Q: What chemical problem does this site pose for a binder?

A: The target is a PAS domain-containing protein from Ferrovibrio sp. The site spans a helix and nearby proline-rich loops, so a binder must cover nonpolar surface while satisfying the polar groups within it. All structures and binding outcomes here are computed predictions, with nothing measured experimentally.

Q: The target sequence is: MIETTPERPRIQERPAPEDLLLQDLLAYWQSKIGPDGRLPSRSDIDPAERTHLLPYLFLIDVESGTGPQPAYRVRLLGTAQSVIYNGSFAGQTIDQMMGSKATLFRHAFDQVRLRRGPVGYAGKLIWWFGKEWIDFESIQMPLAGDGENVDMIIGAAVFSIMGRKWG

The starting binder, a nanobody, is: QVQLVESGGGLVQAGGSLRLSCAASGITFRPSLMAWYRQDPGKQRALVARITAGGGTYYDDSVKGRFTISRDNAKNTVHLQMNSLKPEDTAVYYCNAIPYYSTKHYWGQGTQVTVSS

How do they meet?

A: Numbering runs sequentially along each chain, without an antibody scheme. The binder's CDR1 and CDR2 loops rest on the target helix around Ala27, Gln30 and Ser31, while CDR3 crosses it to reach the loops.

Q: Each step modifies the best design so far, the parent. Take T52F with Y101L. In CDR2, Thr52 touches target Ala27; in CDR3, Tyr101 lies against target Pro15, Ala16, Pro17, Leu26, Pro118, Gly120 and Ile139. Is this version a better binder?

A: Yes, it is predicted to be far better, and becomes the parent. Phe52 covers target Ala27 and Ser31, while Leu101 keeps only Pro15 and Ala16. Binder Ser32 loses its hydrogen bond to target Gln30, but binder Arg50 is no longer near the target's own Arg50. Better helix coverage and less repulsion may explain the gain, though neither substitution is tested alone.

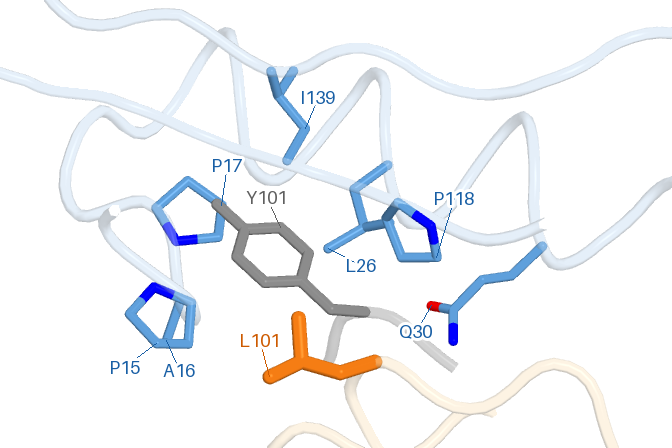
Y101L near target Pro15, Ala16 and Pro118, with the old side chain gray, the new one orange and target residues blue. Each close-up shows one of several predicted models, with close polar atoms joined by dashes; the text counts only contacts that most of the models share.

Q: Binder Arg50 touches target Ser31. His105, in CDR3, hydrogen-bonds to the backbone of target Ile33 and Gly34 and rests on Pro35. True or false: R50Q with H105V boosts affinity.

A: False; predicted affinity falls sharply, and no reliable binding arrangement emerges. Valine's side chain cannot make histidine's hydrogen bonds, a plausible cost, although losing arginine may also matter.

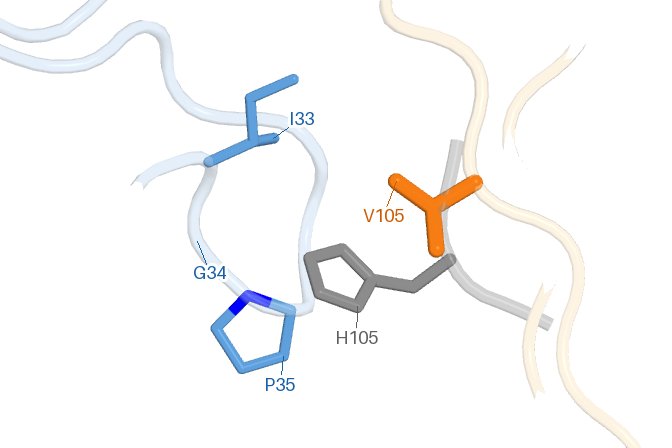
H105V beside target Ile33, Gly34 and Pro35.

Q: Phe52 covers target Ala27 and Ser31, and CDR3's Tyr100 meets target Ala16 and Leu26. Does F52R with Y100M strengthen the hold?

A: No, modelled binding gets much weaker, and the binder's placement is uncertain. Both rings give way to flexible chains, and arginine brings charge to a patch that probably suits nonpolar contact.

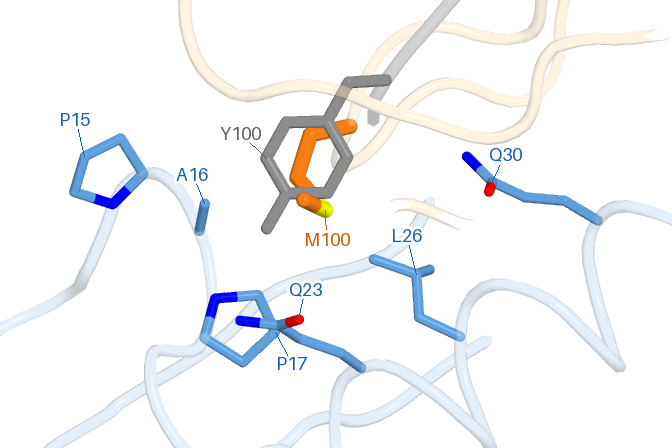
Y100M near target Ala16, Pro17 and Leu26.

Q: In CDR1, Leu33 lies on target Ala27, Gln30 and Ser31. Is L33T harmful or helpful alongside Y100K, which replaces the ring on target Ala16 and Leu26?

A: Very harmful, by prediction, leaving no trustworthy complex. Threonine is shorter and more polar than leucine, and lysine puts charge near nonpolar groups, so either could spoil the packing.

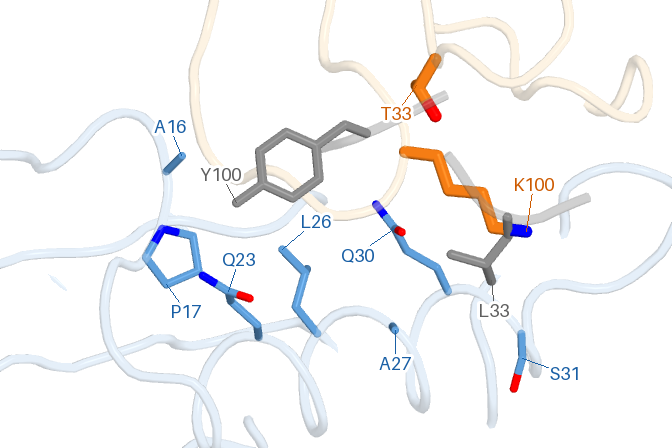
Y100K and L33T with target Ala16, Leu26, Ala27 and Gln30.

Q: F52W, P99K and S102A change the ring on target Ala27 and Ser31, plus two CDR3 residues whose backbones hydrogen-bond to target Gln30. Does this version beat the parent?

A: No, it is predicted to be a far poorer binder, with no settled position. Tryptophan may be too bulky, and removing proline and serine could alter the loop shape that presents those backbone groups.

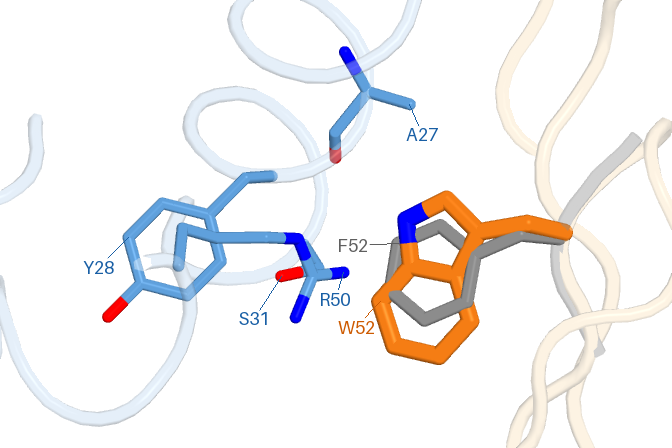
F52W, laid onto the parent's pose, near target Ala27, Tyr28 and Ser31.

Q: Binder Arg50 touches target Ser31, and Leu101 touches target Pro15 and Ala16. True or false: R50K with L101Y raises affinity.

A: False; computed affinity drops a long way. Yet Lys50 hydrogen-bonds to the backbone of target Ser31, and Tyr101 to those of target Arg14 and Gly120, while also reaching Pro118, Val119 and Ile139. Binder Leu33 loses target Ala27, but the contacts do not explain so large a decline.

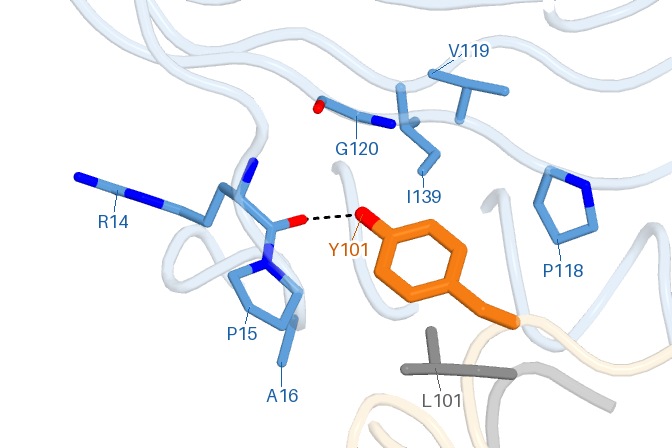
L101Y among target Arg14, Pro15, Pro118 and Gly120.

Q: With Leu33 on the target helix and Tyr100 on target Ala16 and Leu26, does L33Y with Y100D tighten binding?

A: No, binding is expected to weaken greatly, and the contacts cannot be read reliably. Tyrosine may crowd the helix, while aspartate would pay to shed water beside nonpolar residues.

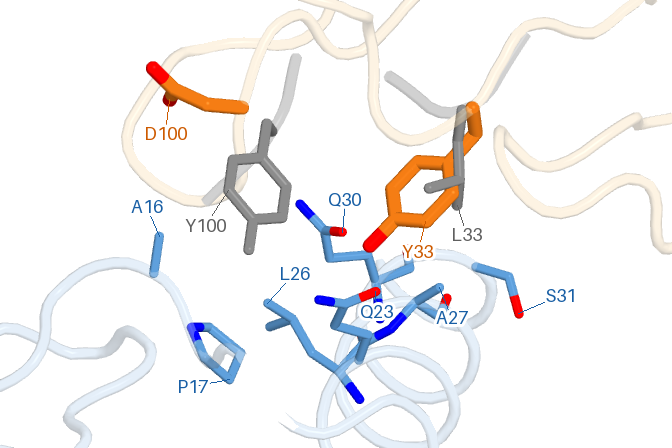
L33Y and Y100D, laid onto the parent's pose, near target Ala16, Leu26 and Gln30.

Q: Binder Leu33 and Arg50 share target Ser31, and Leu101 meets target Pro15 and Ala16. Are L33I, R50L and L101V together harmful or helpful?

A: Strongly harmful in the prediction, which finds no convincing fit. Isoleucine and valine branch nearer the backbone than leucine, so similar greasiness may not preserve shape. The lost arginine could equally be responsible.

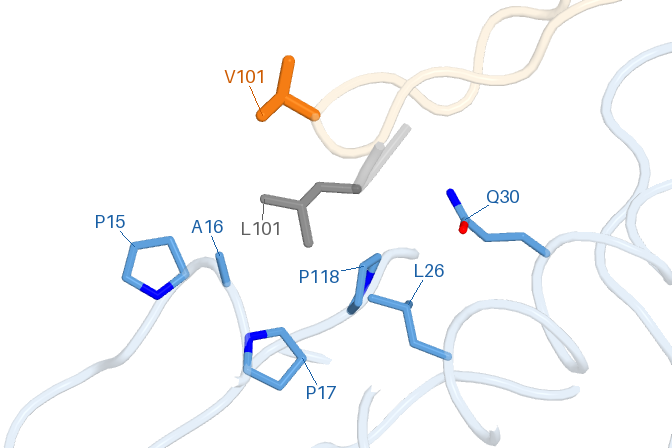
L101V, laid onto the parent's pose, near target Pro15, Ala16 and Pro118.

Q: Leu33 sits on the target helix, and CDR3's Thr103 against target Trp29 and Ile33. Does L33M with T103I make a better binder?

A: No, a much poorer one is predicted, without a dependable pose. Flexible methionine may fit the helix less well than leucine, though this step cannot separate the substitutions.

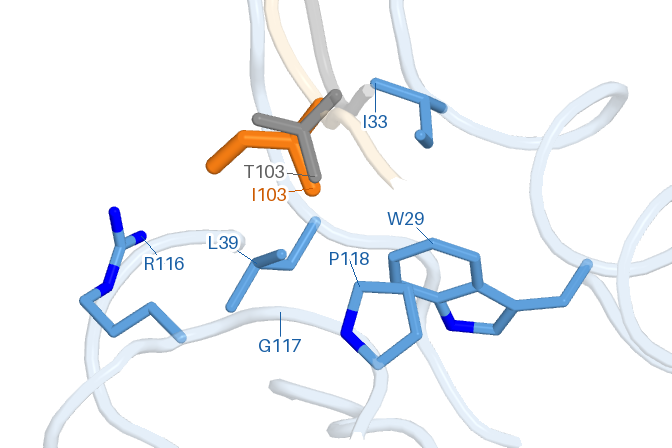
T103I beside target Trp29, Ile33 and Arg116.

Q: R50T and H105Q replace the binder side chains on target Ser31 and on the target loop from Ile33 to Pro35. True or false: affinity rises.

A: False; predicted affinity falls steeply, and the arrangement is unresolved. Glutamine can hydrogen-bond but lacks histidine's flat ring, and threonine lacks arginine's reach and charge. Either loss might matter.

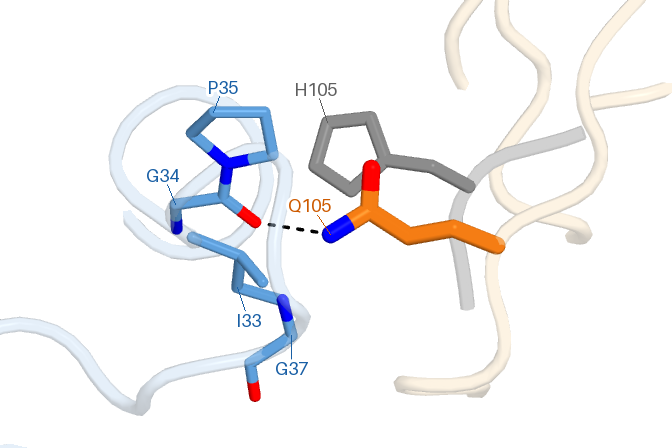
H105Q beside target Ile33, Gly34 and Pro35.

Q: Gly56 in CDR2 has no steady contact, Tyr100 meets target Ala16 and Leu26, and Thr103 meets target Trp29 and Ile33. Do G56S, Y100F and T103V strengthen the hold?

A: No, modelled binding gets weaker. Ser56 grazes target Arg50, Phe100 keeps Ala16 but loses Leu26, and Val103 retains threonine's partners. The cost may lie in losing tyrosine's hydroxyl or glycine's backbone freedom.

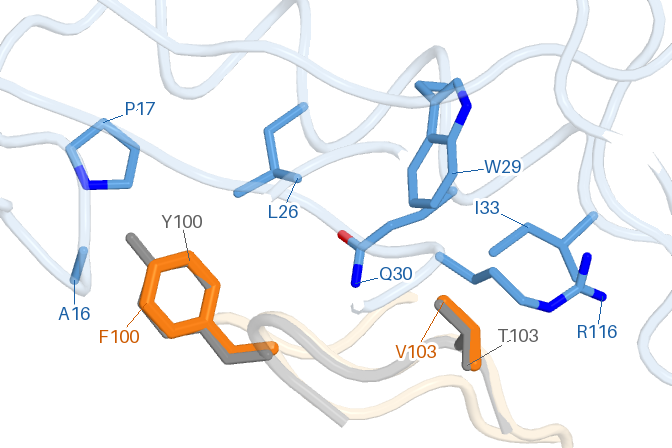
T103V and Y100F with target Ala16, Leu26, Trp29 and Ile33.

Q: Leu33 lies on the target helix, Ser102's backbone bonds to target Gln30, and Thr103 touches target Trp29 and Ile33. Do L33R, S102Y and T103I harm or help?

A: They are predicted to do great harm, and the binder cannot be placed with confidence. Arginine and tyrosine both add bulk around target Gln30, where room may be scarce.

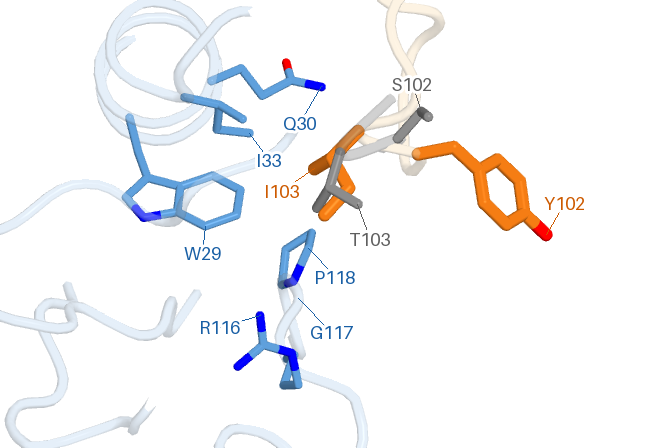
T103I and S102Y, laid onto the parent's pose, near target Trp29, Gln30 and Ile33.

Q: Phe52 covers target Ala27 and Ser31, and His105 bonds to the backbone of target Ile33 and Gly34. Is the version with F52Y and H105Q better?

A: No, it is computed to be far poorer, with uncertain geometry. The added hydroxyl may be awkward to bury, but H105Q also features in an earlier large loss, so the histidine may matter.

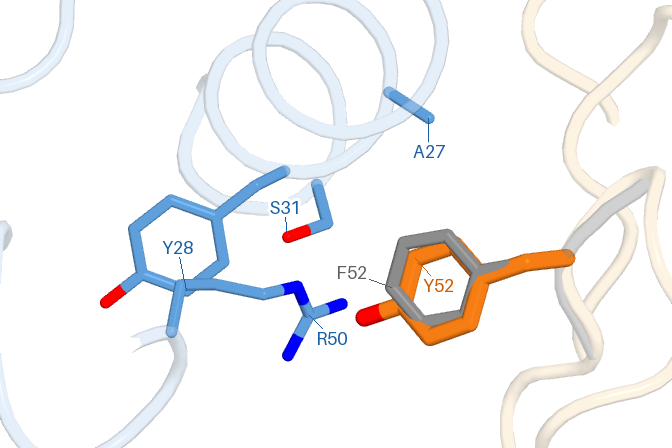
F52Y, laid onto the parent's pose, near target Ala27, Tyr28 and Ser31.

Q: Neither Pro31 in CDR1 nor Gly54 in CDR2 touches the target consistently. True or false: P31R with G54L boosts affinity.

A: True, predicted affinity goes up, and this becomes the parent. Binder Arg31 makes no lasting contact, Leu54 just brushes target Leu20 and Gln23, and Tyr100 loses target Leu26. Extra nonpolar coverage or altered loop shape may help, but the contacts explain little.

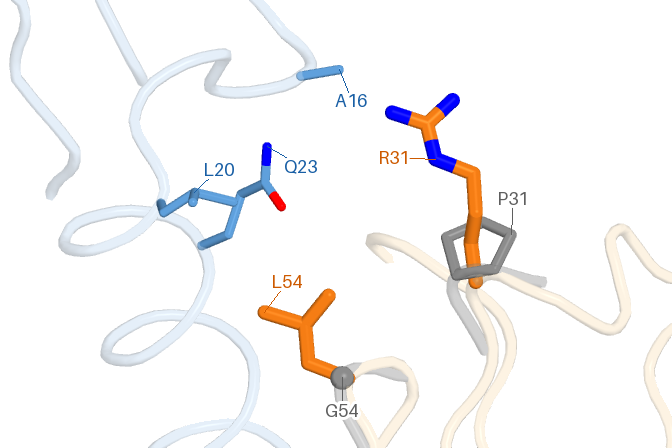
G54L and P31R with target Ala16, Leu20 and Gln23.

Q: Tyr100 now rests only on target Ala16, and Thr103 still meets target Trp29 and Ile33. Does Y100W with T103I strengthen binding?

A: No, predicted binding stays roughly level, so the parent is kept. Trp100 trades Ala16 for target Pro17, Gln23 and Leu26, while Ile103 keeps threonine's partners. Isoleucine seems tolerable, which casts suspicion on its companion substitutions in the earlier losses.

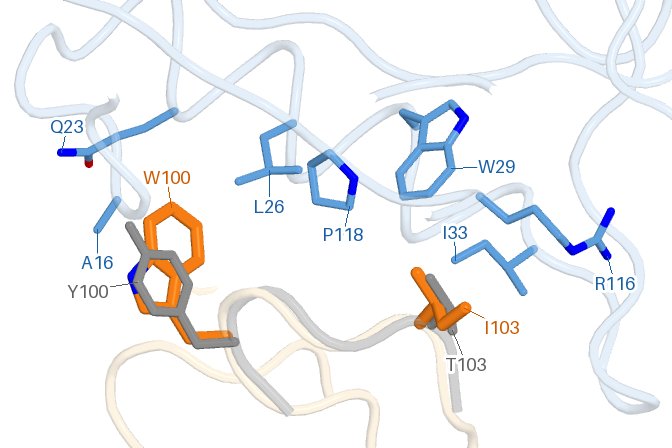
T103I and Y100W with target Gln23, Leu26, Trp29 and Ile33.

Q: Arg30 in CDR1 and Tyr58 in CDR2 lack steady contacts, while Thr103 lies on target Trp29 and Ile33. Are R30S, Y58E and T103V harmful or helpful?

A: Helpful, by prediction, and all are carried forward. Binder Ser30 has no stable partner, Glu58 lightly touches target Arg50, and Val103 stays on Trp29 and Ile33. Glutamate may attract that arginine, and valine may suit the nonpolar patch, but neither effect is isolated, and T103V also appears in a weaker variant.

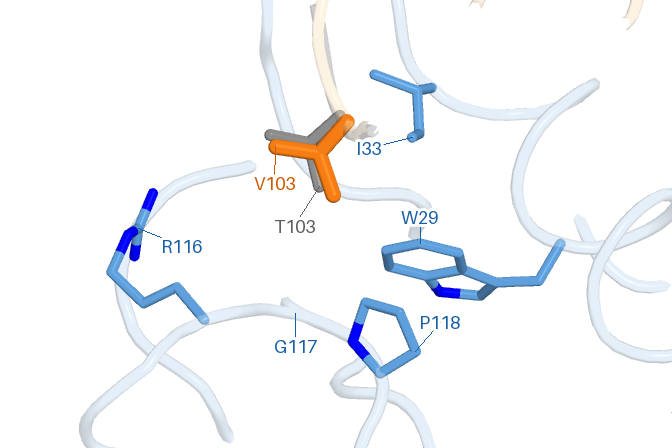
T103V beside target Trp29, Ile33 and Pro118.

Q: Which design is best overall?

A: The one carrying R30S, P31R, T52F, G54L, Y58E, Y101L and T103V. It is predicted to bind far better than the start, with a confidently modelled interface. Its sequence is: QVQLVESGGGLVQAGGSLRLSCAASGITFSRSLMAWYRQDPGKQRALVARIFALGGTEYDDSVKGRFTISRDNAKNTVHLQMNSLKPEDTAVYYCNAIPYLSVKHYWGQGTQVTVSS

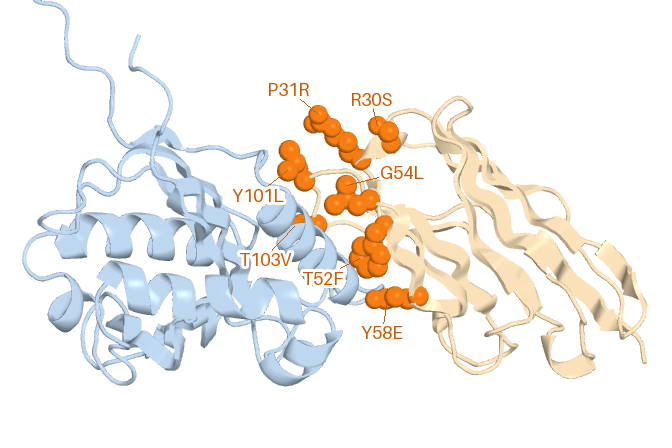
The final complex, with the target pale blue, the binder pale orange and side chains that differ from the start as orange spheres.

Q: What does this target want from a binder?

A: On the target helix, the predictions favor binder Leu33, Arg50 and Phe52 gathered around Ser31, with the phenyl ring also covering Ala27. Target Gln30 is held by binder Ile98 and by backbone hydrogen bonds from Pro99 and Ser102.

Elsewhere in CDR3, they favor tyrosine or perhaps tryptophan at 100, leucine at 101 against target Pro15 and Ala16, and a compact branched residue at 103 against target Trp29 and Ile33. His105 bonds to the backbone of target Ile33 and Gly34, and shares Pro35 with framework Trp107. At the binder's rim, a nonpolar residue at 54 and an acid at 58 accompany gains.

They disfavor variants that replace binder Leu33, Arg50, Phe52 or His105, even conservatively, or put charge at 100. Because the substitutions come in groups, these preferences remain inferences, and more contacts alone do not ensure stronger predicted binding.